# Reshaping a nanobody against XerC

Our starting design is a nanobody that sits with its CDR3 loop laid across strands and a helix of its target, the bacterial site-specific recombinase XerC.

Target sequence: MPASDDERIAAARAYIEALVSHDADKVPFAPGCTRIEFGVKTGFSGDHLRRSLNGGPQYRIIRGTSVPEFTVDGDVVRAKFDLVTKPSIAGRRVGAHIDETFLIPAEDGTIHHIKAVVRPFLTS

Starting nanobody: QVKLEESGGGLVQAGGSLRLSCAASERTSSNFVMAWFRQAPGAEREFVAVIFWSDGSTYYADSVKGRFTISRDNAKVTVYLQMNNLKREDTAVYFCAVAPEEGGNLLRFLGGYWGQGTQVTVSS

Structure prediction before any mutation:
């Protein structure tokens, strides 16, 4: 049975939630899942992405996210949200505007490719 | 606390070149990475280039590959961005950032140090 749009959004949401929970065990990565940022490959497999989310120090600074705004277009789920981080060294909080696309074909409902655009900002 | 100071920005005609510099106030005891980000008027801050201090490896956003080169002066803890064949789309404030090398993606910079930026303006 093909995955519904809601199921495909739920897969993307599971990834986003893992950024905060650091528990990616239930994120439905395809085994060959890859991730890129601005053309730079940063994720090499489903297992690599899971280990990175579970233990990567870059995720430990994330305090939360805004409510993601999802759209679905063909095989792609797009999510727009903000990351909220713990205070920086100067006591300022750094955040990021996130615009991510997830290739999640209806055929299997798993995440095959992530394209991330991370745009840092300082909060007051 | 590390302070970063960018310099070398200015006005240049399309097709021209500029070299940006970013000097760190002190050398950290751990391995680190330094990067350039940029923010165009009315836009969000985006990744440009990164250099890993441990082995000198470099990575670039697709939009600048083949035109921009990031390099370093190890003795001065200074990173450079050589910008060639500049386009109007390269007009932005360019920010230097430094972060620990540990971590697998650009989110490491959310816990790092940032400069105040240097303006690059590309005219016709």

Numbering runs sequentially along each chain, with no antibody scheme. Every structure and binding outcome you will see is predicted, and none is measured.

In CDR3, Leu106 lies against the target's Glu37 and Phe38, Leu107 against Gln58, Tyr59, Leu83 and Val118, and Leu110 against Thr85, Val94, Ala96 and Pro120. The framework joins in: Phe37 and Trp114 meet the target's Pro120, while Glu44 and Glu46 form salt bridges with its Arg119. Each round changes the working design, our best so far, and is judged against it.

## Round 1: Y59R, R108H and L110A

We try Y59R, R108H and L110A, and binding is probably far looser than in the working design. The binder's Tyr59, in CDR2, rests on the target's Val40, while Arg108 only grazes Gln58. Alanine at 110 gives up most of a hydrophobic side chain, a plausible cost, but the variant has no reliable placement and we cannot separate the changes.

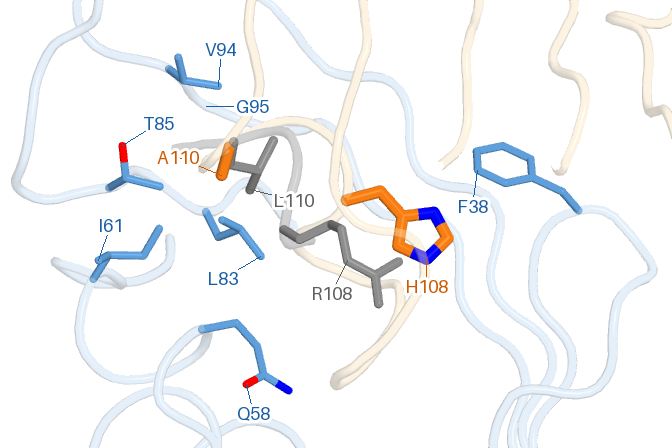
L110A and R108H near the target's Gln58, Thr85 and Val94, with old side chains gray, new ones orange and target residues blue. Only one of the repeated predictions is pictured each time, with dashes for its possible hydrogen bonds; the text counts only contacts that most of the models share.

## Round 2: Y59I, L106K and L110Y

With Y59I, L106K and L110Y, the nanobody is predicted to bind much less readily. Lysine puts a charge where leucine meets the target's Phe38, and tyrosine may crowd the space beside its Val94. These are guesses, since the model cannot settle on a pose.

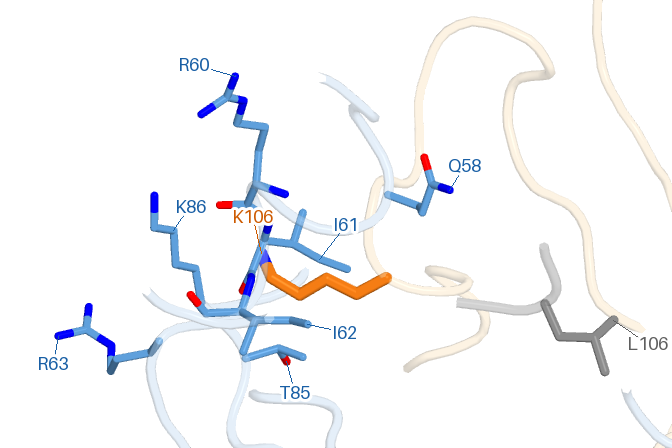
L106K, laid onto the earlier design's pose, with the target's Gln58, Ile61 and Ile62.

## Round 3: L106N and L110I

For L106N with L110I, predicted binding deteriorates sharply. No dependable complex emerges. Isoleucine keeps position 110 hydrophobic, so we might suspect the polar asparagine, a poor partner for the target's Phe38, though isoleucine's different branching could matter too.

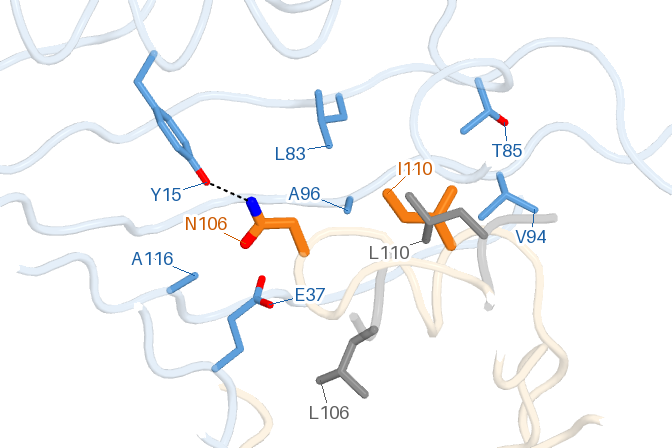
L110I and L106N with the target's Glu37, Leu83, Val94 and Ala96.

## Round 4: G104D and Y113H

The computed effect of G104D and Y113H is about neutral. Where glycine hardly reaches the target, Asp104 forms a salt bridge with Arg35 and hydrogen bonds to His48, Ser52 and Gln58. But His113 gives up tyrosine's contact with the target's Ile89, the binder's Asp62 loses a backbone bond to Phe38, and its Asn105 slips off Gln58. Gains and losses may cancel, and we keep the starting design.

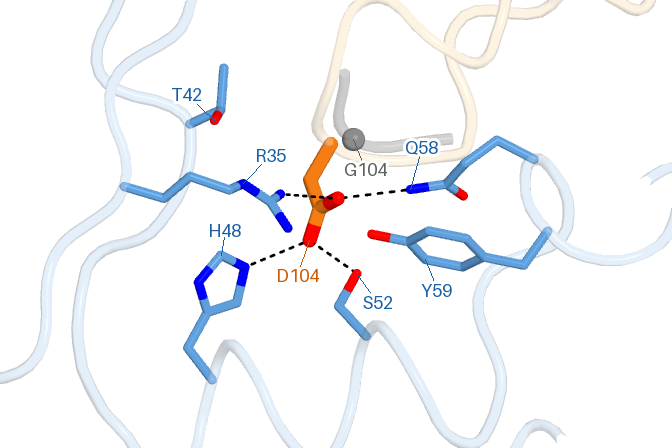
G104D with the target's Arg35, His48, Ser52 and Gln58.

## Round 5: V50L and L106F

V50L and L106F are expected to strengthen the complex. Position 50, in CDR2, makes no lasting contact with either side chain. Phe106 stays against the target's Glu37 and Phe38 and now reaches Val40 and Thr42, although backbone bonds from binder positions 62 and 106 drop out. The broader ring plausibly covers this surface better, but Leu50 could help indirectly. Both changes enter the working design.

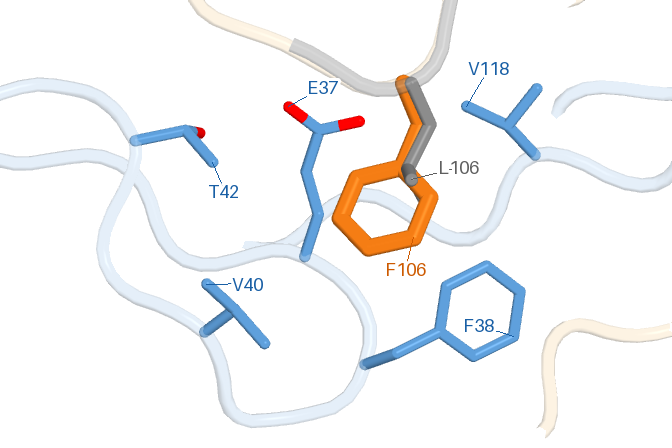
L106F with the target's Glu37, Phe38, Val40 and Thr42.

## Round 6: E102W and R108W

Next come E102W and R108W, and binding is probably far looser. The binder's Glu102 touches the target's Pro57, and Arg108 only brushes Gln58. Those modest contacts do not explain the loss, and the variant cannot be placed with confidence. Perhaps the bulky rings disturb the loop's shape.

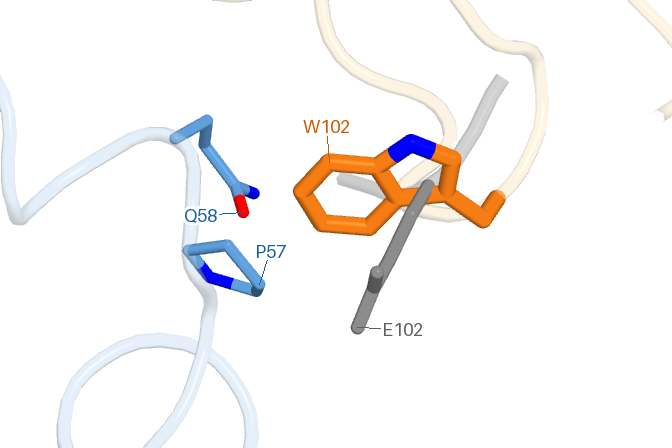
E102W with the target's Pro57 and Gln58.

## Round 7: G103H, G104D and L107Y

With G103H, G104D and L107Y, the nanobody is predicted to bind more readily. His103 settles against the target's Pro57 and Gln58, which glycine scarcely reaches. Asp104 hydrogen-bonds to His48 and Ser52 and makes a backbone bond with Gln58. Tyr107 keeps leucine's partners and adds Leu19 and Ile62, suggesting a hydrophobic pocket with room for a ring.

Meanwhile, the binder's Glu102 leaves Pro57, Asn105 leaves Gln58, and Leu110 leaves Thr85. We carry all three changes forward, without crediting any one alone.

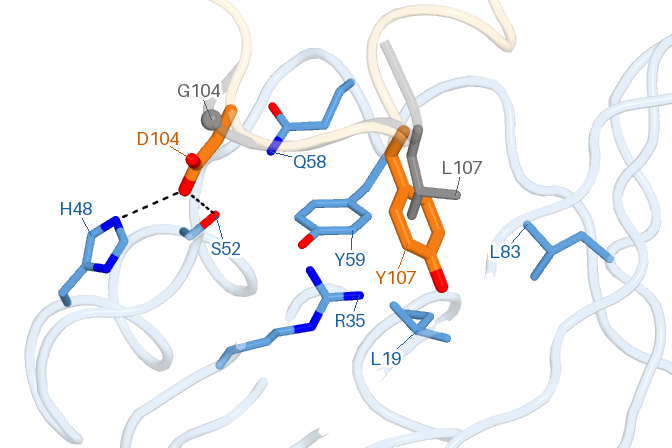
L107Y and G104D with the target's Leu19, His48, Ser52, Gln58 and Leu83.

## Round 8: Y59N and Y107N

For Y59N with Y107N, predicted binding falls far below the working design's. Both swap a ring for a short polar amide, one beside the target's Val40, the other among Leu19, Ile62, Leu83 and Val118. Lost hydrophobic contact is a reasonable inference, though we have no trustworthy pose to check.

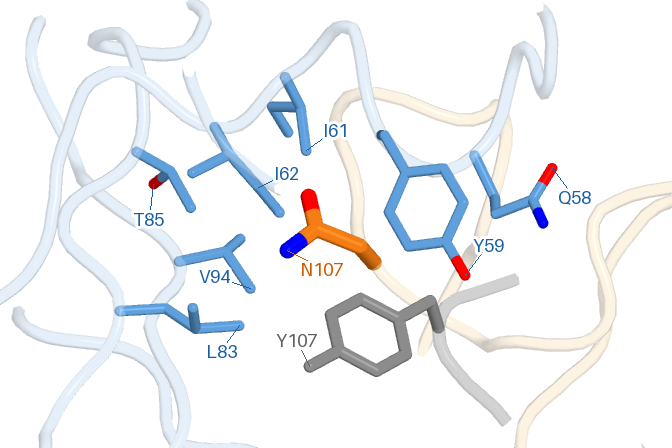
Y107N, laid onto the earlier design's pose, with the target's Tyr59, Ile62 and Leu83.

## Round 9: D104A and F106Y

The modelled effect of D104A and F106Y is strongly detrimental. Alanine cannot make aspartate's side-chain hydrogen bonds. In the working design, Phe106 has regained the backbone bond to the target's Glu37 and lies against Phe38 and Val40, where an added hydroxyl may be hard to accommodate. The variant's position is uncertain, so either change could be responsible.

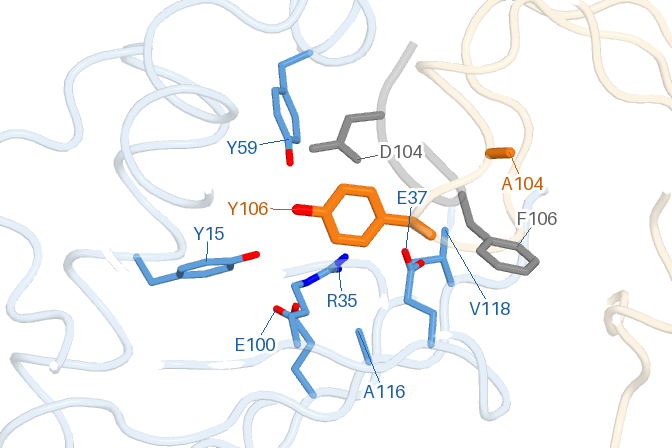
F106Y and D104A, laid onto the earlier design's pose, with the target's Arg35, Glu37 and Tyr59.

## Round 10: F106L and L110G

F106L and L110G are expected to weaken the complex greatly. Leucine at 106 gives up the ring beside the target's Val40. Glycine removes the side chain at 110, which by now rests on the target's Ile61, and may also loosen the loop. No convincing arrangement appears that would tell us which matters more.

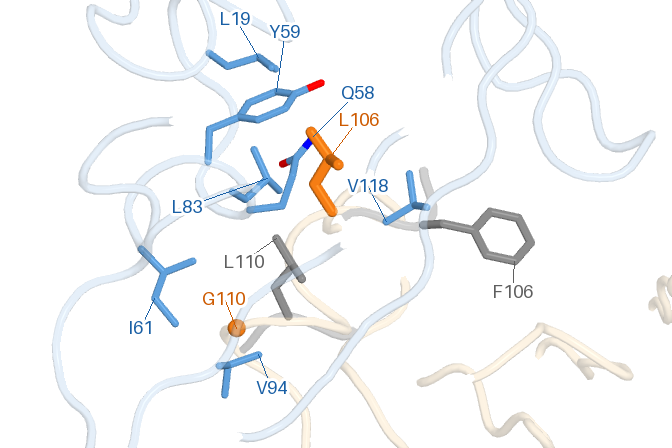
F106L and L110G, laid onto the earlier design's pose, with the target's Ile61, Leu83 and Val118.

## Round 11: Y59F and Y107W

We try Y59F with Y107W, and binding is probably much looser. Both keep an aromatic ring, yet the model finds no secure fit. Tryptophan may be too large for the pocket around the target's Leu19 and Ile62, though we cannot dismiss the hydroxyl lost from the binder's position 59.

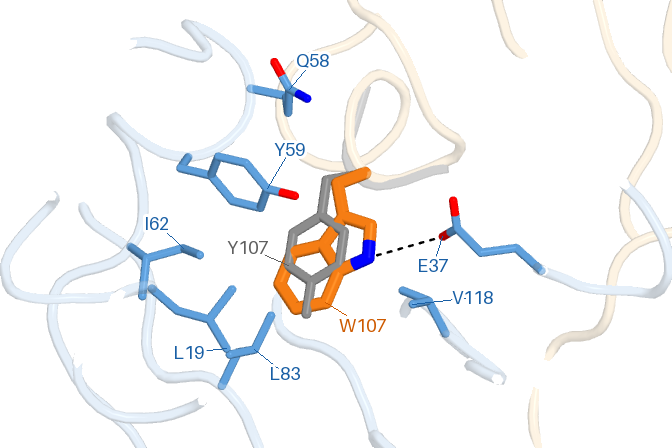
Y107W with the target's Leu19, Tyr59, Ile62, Leu83 and Val118.

## Round 12: Y107N and L110W

Carrying Y107N and L110W, the nanobody is predicted to bind far less readily. Asparagine again takes the ring out of the hydrophobic pocket, while tryptophan adds bulk where leucine meets the target's Ile61. Either could account for the lack of a settled pose.

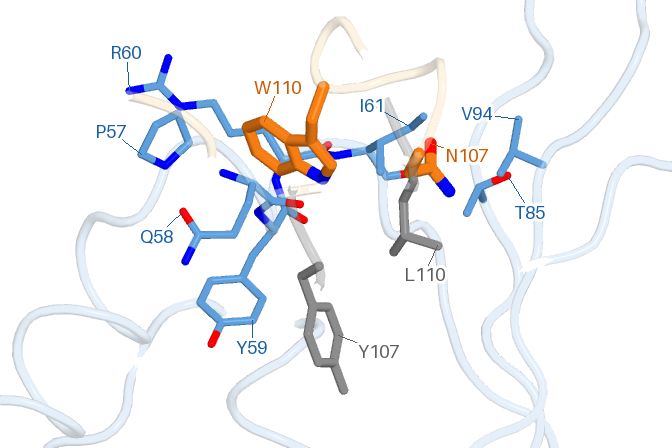
Y107N and L110W, laid onto the earlier design's pose, with the target's Tyr59, Ile61 and Val94.

## Round 13: D104G and L110V

For D104G with L110V, predicted binding improves. Gly104 gives up the bonds to the target's His48 and Ser52 but keeps the backbone bond to Gln58, so aspartate is dispensable here. Val110 lies against the target's Gly95 instead of Ile61. The binder's Asn105 gains Arg35 and recovers Gln58, and its Tyr59 gains Gly39. Smaller residues may let the loop seat more closely, and both changes join the working design.

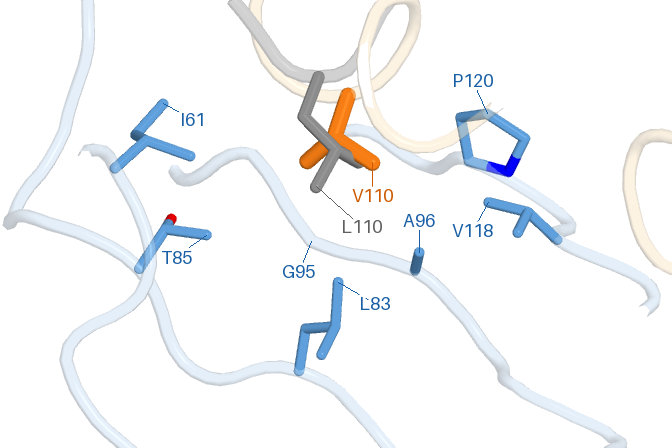
L110V with the target's Ile61, Gly95 and Ala96.

## Round 14: F106L and Y107L

The computed effect of F106L and Y107L is severely detrimental. In the working design, Phe106 now also reaches the target's Val118, and Tyr107 its Ile98. Restoring the original leucines leaves no credible pose, even though the starting design has one. The rings, singly or together, therefore seem important in this remodelled loop.

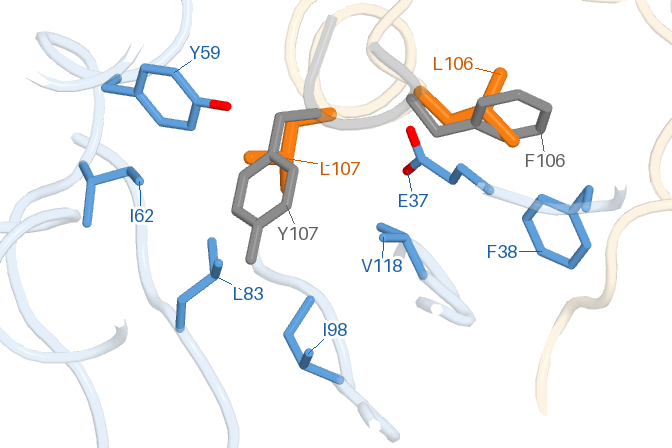
Y107L and F106L with the target's Phe38, Ile62, Ile98 and Val118.

## Round 15: F52A, N105K and F106R

F52A, N105K and F106R are expected to weaken the complex greatly. The binder's Phe52, in CDR2, only skims the target's Val40, but Asn105 hydrogen-bonds to the target's Tyr59 and lies against Arg35. Lysine might repel that arginine, and Arg106 brings charge to a largely hydrophobic patch. Without a reliable pose, these remain inferences.

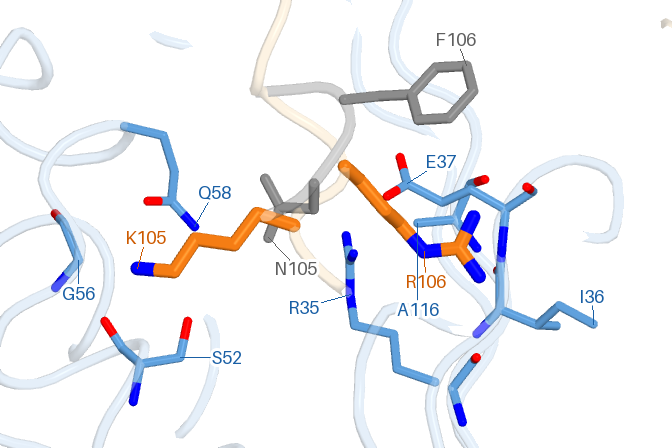
N105K and F106R, laid onto the earlier design's pose, with the target's Arg35, Glu37 and Gln58.

## What XerC wants from a binder

The best design comes from round 13 and carries V50L, G103H, L106F, L107Y and L110V. It is predicted to bind far better than the start, with a confidently modelled interface.

Final nanobody: QVKLEESGGGLVQAGGSLRLSCAASERTSSNFVMAWFRQAPGAEREFVALIFWSDGSTYYADSVKGRFTISRDNAKVTVYLQMNNLKREDTAVYFCAVAPEEHGNFYRFVGGYWGQGTQVTVSS

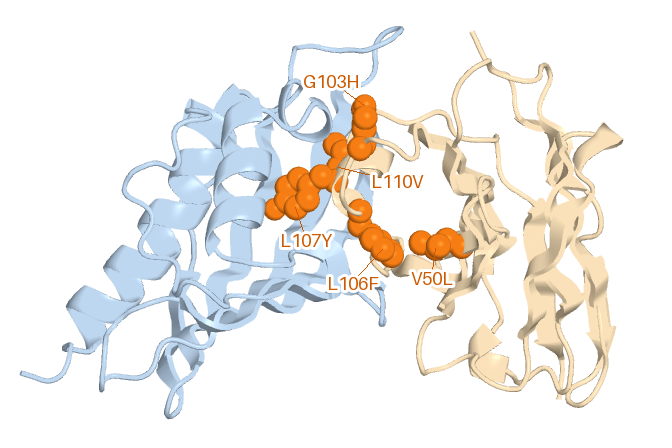
The whole final complex, with the target pale blue, the binder pale orange and side chains that differ from the start as orange spheres.

The predictions favor neighboring rings in CDR3: phenylalanine at 106, over the target's Glu37, Phe38, Val40 and Val118, and tyrosine at 107, in the pocket lined by Leu19, Tyr59, Ile62, Leu83 and Ile98. Around them, they favor histidine at 103 against the target's Pro57 and Gln58, glycine at 104 for a backbone bond, a neutral hydrogen-bonding asparagine at 105, and a compact hydrophobic valine at 110.

Outside that loop, the favored design keeps Tyr59 on the target's Val40, Phe47 on Phe38, Phe37 and Trp114 on Pro120, and Glu44 paired with Arg119.

The predictions disfavor variants with polar or charged residues at 106, asparagine or tryptophan at 107, very small or aromatic residues at 110, or a replacement for the binder's Tyr59. Because changes always come in groups, these warnings apply most firmly to the combinations tried.